# Shaping a minibinder for a Deinococcus protein

The target is a carboxypeptidase regulatory-like domain-containing protein from Deinococcus, possibly just one domain of it.

Target sequence: MHKRTQALLLTLSLVTLSACGGAVPAADPGTGSGTGGGTEGKPGKPTPNTVSGRVLDVRGDPVPGVKLIIEPAMFRGTVFTSTGTDGKYQSIELNPATNPYYVSAYKEVNYHDRQYCLRMAGDPEPYKDAFNASAGVIRNFRWKISGPSDQTNDNIGSGFWGGSLALLNTFTDPDEAVDRSAQVEVTLVPDGPLIDGSTGTTIKRVTSVDKALQDIPVGYYTLTAALVNADGSQTPLSVSRTNTEESLRPSAKVLFNGYDSCGHSGTLVKTYFWIARP

Starting binder sequence: MRFYRYDDPETGISYYVGTDGEDYLAIAYRKNPDSGEPSLLVEFDELDEEVEEILEELERISKSEFLEFVGENYDLLEMLPDEEARRFLLSLMA

This is the structural model for those sequences.
């Protein structure tokens, strides 16, 4: 689809003509250049021809430094802004002739020496539909690190805000392989704060080889795994982040796979660990 | 390459434009008055007679002045989803 992008310079043309001679009329509803842009002293009230809002984490605290990408659905033109220390944002005046718009929000995070660009959830979800900004629109976001996502075209994610992991046999040696039907208890102990600074709890889940654990609150964990025997006893397994026997240890650190560039539509991607019997 | 700037005192919006004579990229810029955070609008299209007439009324600026502005806002501009516009911006910076 060919998008039209001349709305910005058409607005500038109206200003230029005013500078050449004569009173500038109040902006027409279609230009968005009037004095109604930006409302001083009235935060949270929508300003015509803008999108504004706030980004909070799950504790209700403001999230600064969130990058907003605002695009017309049928026209070229990208609008950027970011949240301040109070978690609030407001776009530059949007052209009403190029409605409707989409908005998305991302936070760049360095966590345990890994760079992430994390997508923020719509609050409420979903925010996938385009909106008309003429009267002013409020679009809020939430930094979620767990829970179901309403993102349905996630070819590379789990459908959850939390992390996903699975266990694989290290190699084909039948003496060390875990039977694919066997039950494996995975224990995840938080190693410091979760990615949003919150306190995590120890997670215990039962799974099997190559069956993912879903929706683990995004954090840094110490992983252990144990085979659950028929008599109820447990046999500790060796674990590794890499598929080599020499790297097997009684435990491993978990840092989930994810995006390091912004603009994606997905959630975190599955992270694998390799296991072996003693 | 030609570069232009216009500051609108009534709106507080600054406009920066770069062109190679065939296409143009225009950036409208304003700080949010409450938070101080930048807000940008990026437009990319073919340079036609209407746009050329508008540019004739704008202040011509140096490449280095345009690049200083882009550099101050590059953390946002590098996220530009329009790949053709992003390639053009990079070509203006070369």
């Amino acid at each position: 689809m060919h998008k039209r992008t001349q709305a910005l310079l058409l607005t500038l043309s109206l200003v230029t003509l005013s500078a050449c001679g004569g009173a500038v009329p109040a902006a027409d509803p279609g230009t968005g250049s009037g004095t109604g842009g930006g409302t001083e002293g009235k935060p949270g009230k929508p300003t015509p021809n803008t999108v504004s809002g706030r980004v909070l984490d799950v504790r209700g605290d403001p999230v600064p430094g969130v990058k907003l990408i605002i695009e017309p659905a049928m026209f070229r033109g990208t609008v950027f802004t970011s949240t301040g220390t109070d978690g609030k944002y407001q776009s530059i005046e949007l052209n009403p002739a190029t409605n409707p718009y989409y908005v998305s929000a991302y936070k760049e995070v360095n966590y345990h020496d890994r760079q992430y660009c994390l997508r923020m959830a719509g609050d409420p979800e979903p925010y996938k539909d385009a909106f008309n900004a003429s009267a002013g629109v409020i679009r809020n976001f939430r930094w979620k690190i767990s829970g179901p996502s309403d993102q349905t075209n996630d070819n590379i994610g789990s459908g959850f805000w939390g992390g996903s992991l699975a266990l694989l046999n290290t190699f084909t040696d039948p003496d060390e392989a875990v039977d694919r039907s066997a039950q494996v208890e995975v224990t995840l102990v938080p190693d410091g704060p979760l990615i949003d600074g919150s306190t995590g709890t120890t997670i215990k889940r039962v799974t099997s080889v190559d069956k993912a654990l879903q929706d683990i609150p995004v954090g840094y964990y110490t992983l252990t795994a144990a085979l659950v025997n028929a008599d109820g006893s447990q046999t500790p397994l060796s674990v590794s982040r890499t598929n080599t026997e020499e790297s097997l240890r009684p435990s491993a650190k978990v840092l989930f796979n994810g995006y390091d560039s912004c603009g994606h539509s997905g959630t975190l991607v599955k992270t694998y660990f390799w296991i072996a019997r003693p | 390459m030609r570069f232009y700037r216009y500051d609108d005192p009534e709106t507080g919006i600054s406009y920066y434009v770069g062109t190679d004579g065939e296409d143009y990229l225009a950036i409208a810029y304003r700080k949010n008055p409450d938070s101080g955070e930048p807000s940008l609008l990026v437009e990319f299209d073919e340079l036609d007679e209407e746009v050329e007439e508008i540019l004739e009324e704008l202040e011509r600026i140096s490449k280095s002045e345009f690049l200083e502005f882009v550099g101050e806002n590059y953390d946002l501009l590098e996220m530009l989803p329009d790949e053709e516009a992003r390639r053009f911006l990079l070509s203006l910076m070369a």

Every structure and outcome here is a computed prediction rather than an experimental measurement.

## The binder's fourth strand and loops

Q: Suppose we can only afford mutants that improve binding. Does the binder qualify with L41H in its fourth strand and D82N in a loop? The starting design cannot be placed reliably on the target, so the old contacts are unknown.

A: It doesn't; predicted binding goes down. The mutant's placement is also uncertain, leaving no contacts to explain why. The starting design remains the template, the best design so far, on which each mutant is built.

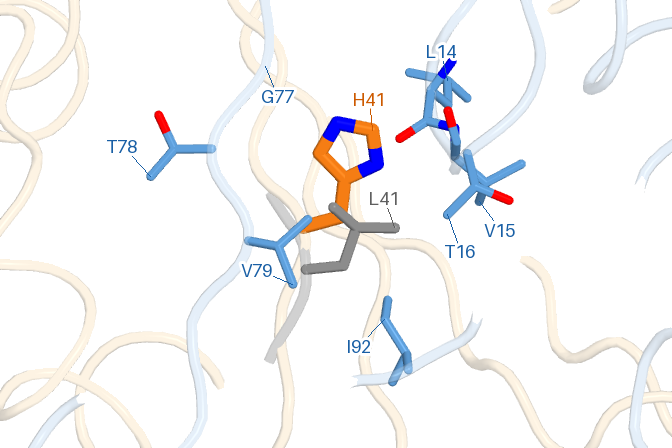
L41H, with the old side chain gray, the new one orange, and target residues including V15, T78 and V79 blue. In every panel, a dashed line is a polar contact in that particular model; the text goes by what most predictions agree on, which may be fewer bonds.

Q: Is L40Q, another fourth-strand swap at a site with unknown contacts, harmful or helpful?

A: Harmful, by the prediction, so the template stays. Glutamine may remove a useful hydrophobic surface, but there is still no dependable pose to check.

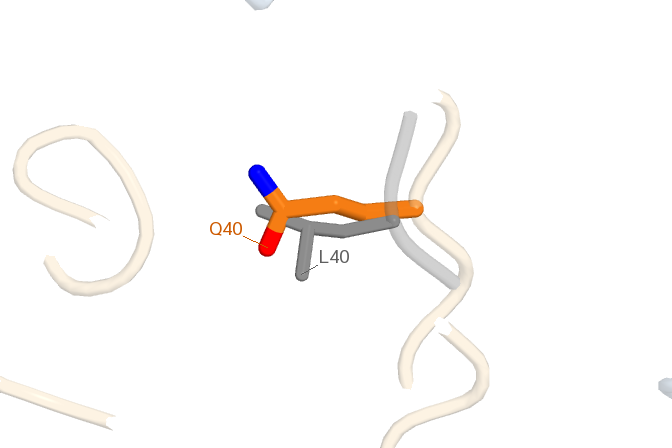
L40Q, with the old binder laid onto the new pose and no target residue near enough to draw.

Q: Does L58F, in a binder loop whose partners are likewise unknown, weaken the interaction?

A: No, the modelled interaction tightens, and this mutant becomes the template. F58 makes no consistent contact with the target at this stage, so the gain is unexplained.

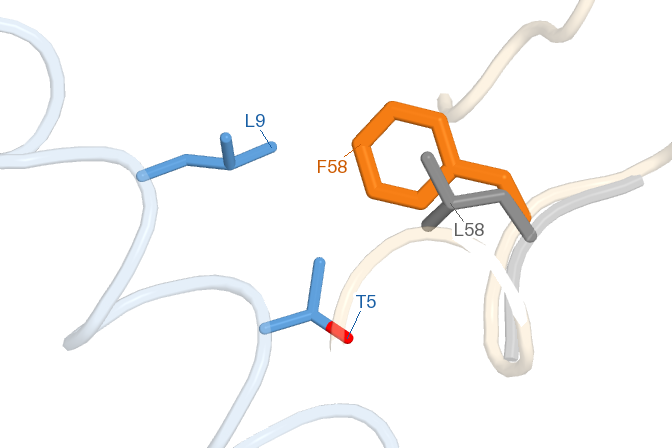
L58F near target T5 and L9, with the old binder laid onto the new pose.

## Around target residues 80 to 90

Q: Binder L76, in the second helix, rests against target K67 and F80. Does L76Y qualify as an improvement?

A: It qualifies; predicted binding goes up, and Y76 joins the template. The binder shifts, and tyrosine keeps both partners, reaches target T81 and S82, and hydrogen bonds to S82. A ring with a polar tip probably suits this mixed aromatic and polar patch.

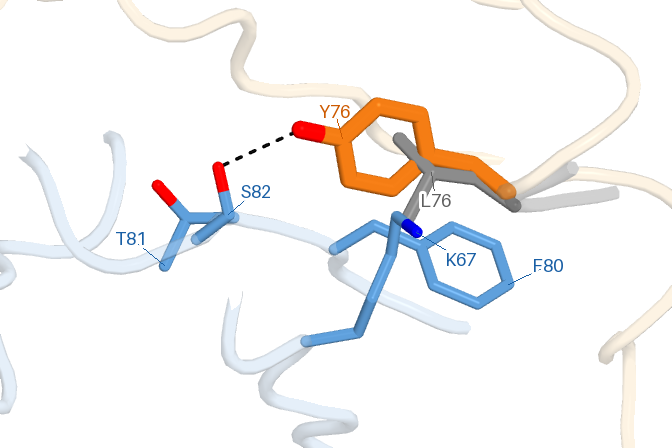
L76Y with target K67, F80, T81 and S82.

Q: Binder K31, in the third strand, has no regular partner, while loop residue S35 only grazes target G84. Is K31V with S35L harmful or helpful?

A: Helpful, the model suggests, and both swaps are kept. In a shifted pose, L35 lies against target K88, Y89 and Q90, though binder E43 loses its packing and hydrogen bond with target L8. V31 stays unengaged, making leucine's added surface the likelier cause, but neither swap is tested alone.

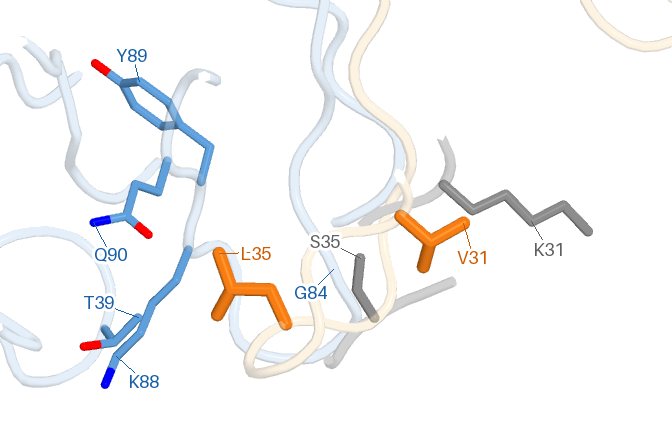
S35L and K31V, with target G84, K88, Y89 and Q90.

Q: Binder E37, in the fourth strand, hydrogen bonds to target S82 and leans on T83 and G84. Does E37P weaken the interaction?

A: Yes, the predicted interaction weakens greatly, and E37 stays. Proline touches all three residues but makes no hydrogen bond. As the binder moves, its L35 leaves target K88 and Y89, and its P38 backbone loses a hydrogen bond to target T81. The missing bonds and proline's rigidity probably both contribute.

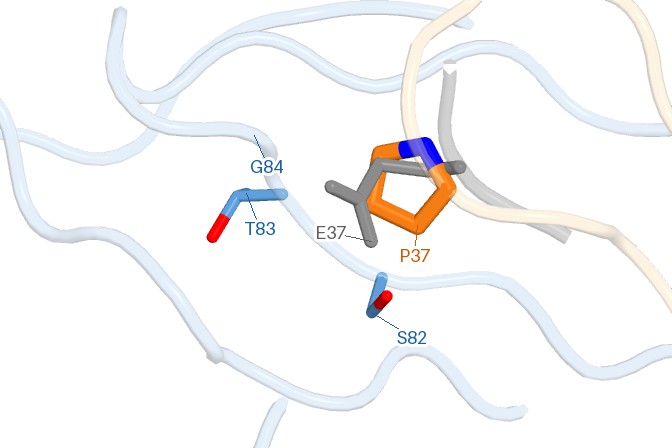
E37P with target S82, T83 and G84.

## The binder's sheet and flanking loops

Q: Binder A28, in the third strand, makes no lasting contact, and E43, in the fourth, touches target L9. Does A28P with E43D earn a place in our budget?

A: It doesn't; computed binding falls sharply, and the template stands. P28 meets target T11, while D43 merely brushes A7, L8, T11, R76 and G77. The pose changes, bringing binder Y24, L41 and D45 against target L8, G77 and R4, respectively. Proline may disrupt the sheet despite these added contacts, though its effect is not isolated.

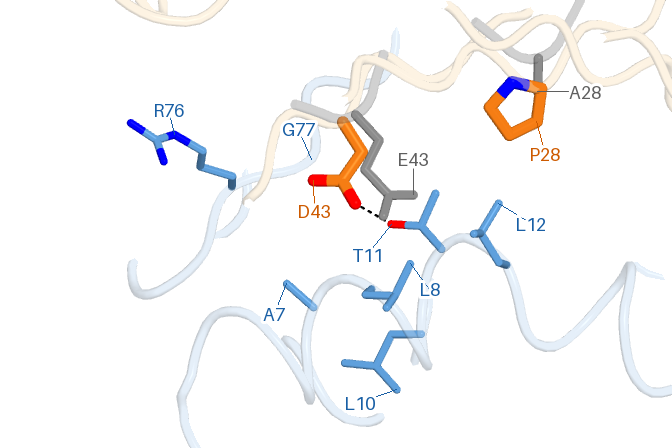
E43D and A28P, with target residues including L8, T11 and R76.

Q: Binder D8, in the first strand, has no stable partner, whereas L35 covers target K88, Y89 and Q90. Does D8N with L35D hurt or help?

A: It is predicted to hurt, so neither swap is kept. N8 remains unengaged, and D35 only skims target G84 and K88. The binder shifts, and target T81 loses its hydrogen bond to binder P38 and its contact with Y76. Like serine before it, aspartate seems too small and polar to match leucine here, although D8N could contribute.

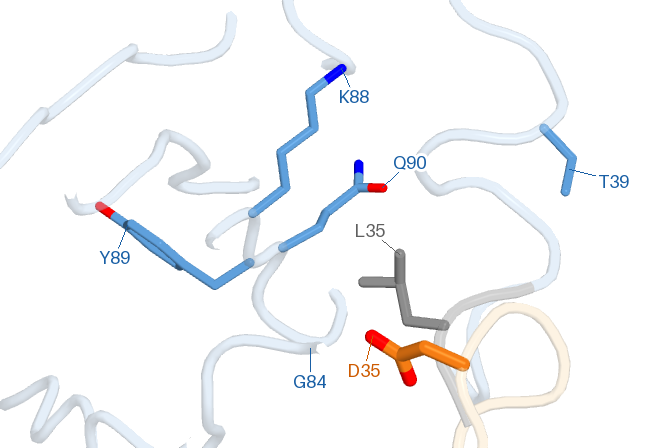
L35D with target G84, K88, Y89 and Q90.

Q: Binder E43 touches target L9, and loop residue L80 sits on target T78 and F80. Does E43A with L80Q weaken the interaction?

A: No, the modelled interaction is essentially unaffected, and the template is unchanged. In an adjusted pose, A43 loses contact, while Q80 stays on F80 and hydrogen bonds to T78. Both positions may be tolerant, or a loss and a gain may cancel.

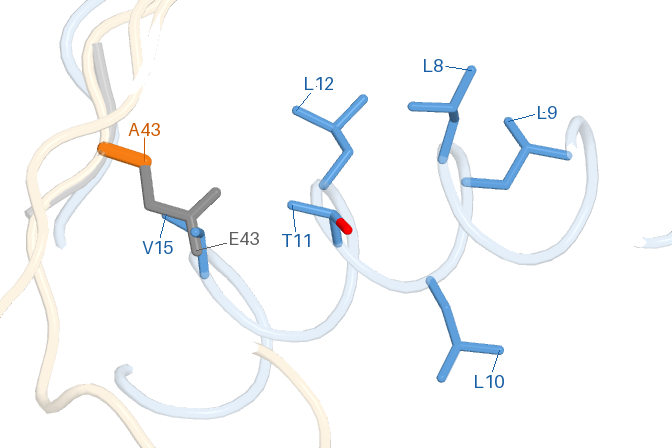
E43A with target L8 through L12 and V15.

## Near target E108 and E93

Q: Binder E78, in the second helix, lies close to another negative charge, target E108. Does E78L make the cut?

A: It doesn't; predicted binding drops steeply, so E78 stays. Leucine finds no lasting partner, and the pose shifts to put binder D75 near E108 instead. The repulsion may simply have moved, but the contacts do not explain so large a loss.

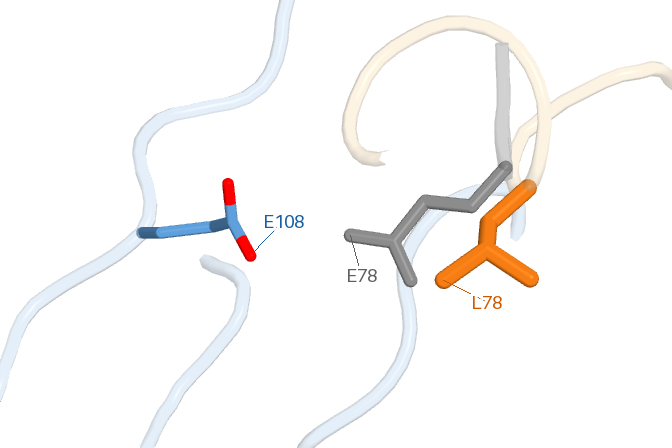
E78L with target E108.

Q: In the binder's third strand, R30 just reaches target I92, and N32 hydrogen bonds to target Q90. Is R30K with N32I harmful or helpful?

A: Helpful, according to the prediction, and both enter the template. K30 presses against I92 and forms a salt bridge with target E93, while I32 trades the hydrogen bond for packing against Q90.

The binder resettles: its S39 gives up a hydrogen bond to target T81, bonds to the backbone of F80 and I92, and touches S91. Binder M79 leaves target Y106. Charge pairing and a closer fit plausibly explain the gain, but neither swap can take sole credit.

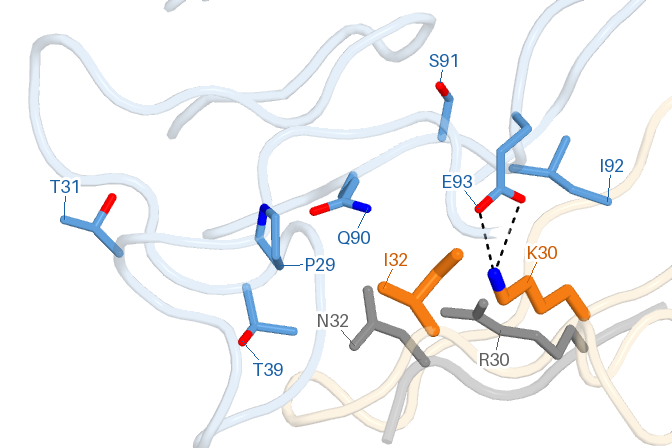
R30K and N32I, with target residues including Q90, I92 and E93.

## Around target R76 and the N-terminal helix

Q: Binder F44, in the fourth strand, lies against target R76, while L90, in the third helix, has no persistent contact. Does F44Y with L90E loosen the complex?

A: No, computed binding is about the same, and the template stays. Despite a change in pose, Y44 still meets R76 and E90 remains unengaged. Either aromatic ring seems to suit the arginine.

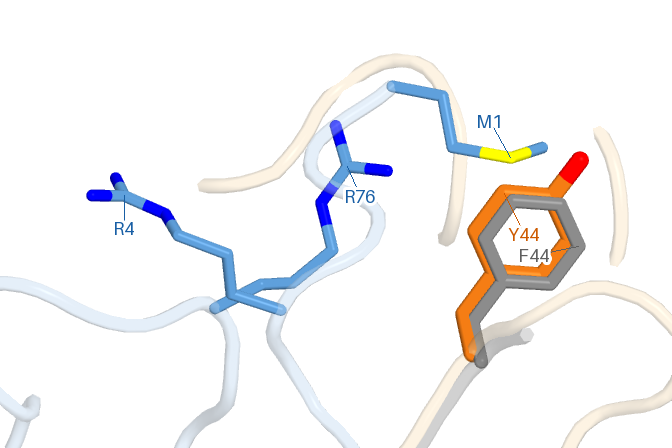
F44Y with target M1, R4 and R76.

Q: Binder loop residue E10 has no regular partner, and E50, in the first helix, touches target L9. Does E10N with E50V qualify for the budget?

A: It doesn't; predicted binding is flat, and neither swap is kept. Neither new residue holds a target contact, but binder E43 gains a hydrogen bond to the backbone of target L10, and binder D75 settles against target K67. The lost contact may be minor, or offset by these gains.

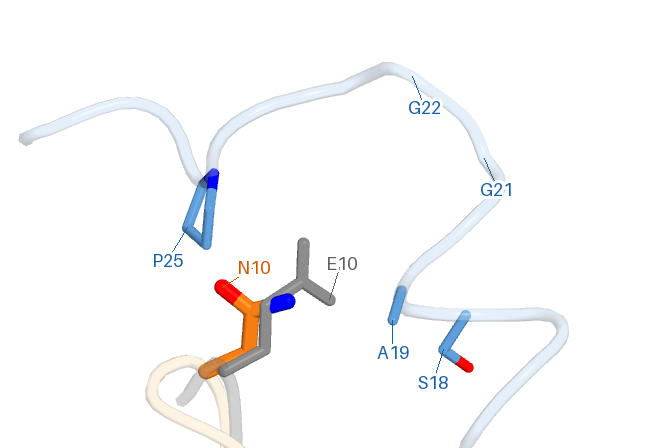
E10N with target S18, A19, G21, G22 and P25.

Q: Binder L41, in the fourth strand, contacts target V79. Is L41Q harmful or helpful?

A: Neither, as modelled, so L41 stays. Glutamine keeps V79 and adds target L8. The pose shifts, bringing binder Y6 against target L12 and binder Y15 against L8 and L12. The site seems to tolerate a polar side chain, and the extra contacts bring no clear benefit.

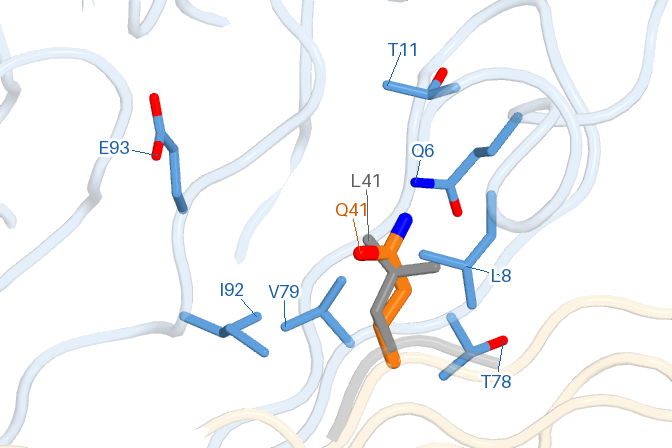
L41Q with target residues including L8, T78 and V79.

## The whole interface

The best design carries R30K, K31V, N32I, S35L, L58F and L76Y. It is predicted to bind far better than the start, with a confidently modelled interface.

Final binder sequence: MRFYRYDDPETGISYYVGTDGEDYLAIAYKVIPDLGEPSLLVEFDELDEEVEEILEEFERISKSEFLEFVGENYDYLEMLPDEEARRFLLSLMA

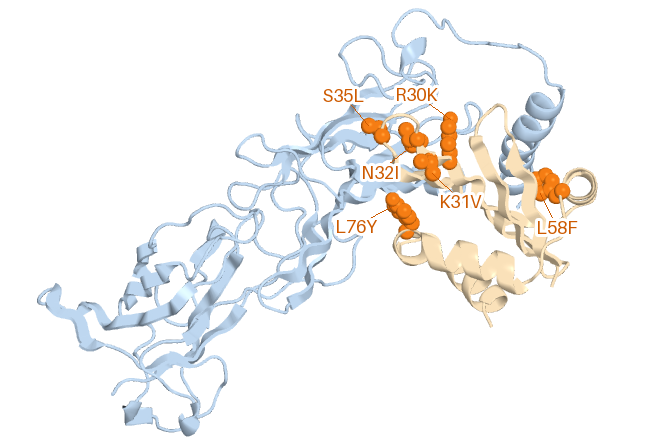
The final complex, with the target pale blue, the binder pale orange and side chains that differ from the start as orange spheres.

The predictions favor a binder whose fourth strand pairs with the target, the backbones of binder L40 and V42 bonding to target F80 and T78. Alongside, binder M79, L80 and P81 cover the patch around target I69, T78 and F80, while binder I54 and F58 meet target L12 and V15. Acidic side chains complement the target's positive charges, with binder D75 at K67 and D82 and E84 at R76, although no mutant tests these salt bridges alone.

Among the binder positions tested, the models prefer phenylalanine at 58, tyrosine at 76 and glutamate at 37, the last two hydrogen bonding to target S82. Paired swaps also point to hydrophobic side chains at 32 and 35, over target K88 to Q90, and lysine at 30, beside target E93. Binder positions 41, 43, 44, 50 and 80 appear to accept some substitutions.

The predictions argue against proline at binder position 37 and probably 28, glutamine at 40, and small polar residues at 35. They also disfavor leucine at 78, even though the glutamate it replaces sits beside a like charge.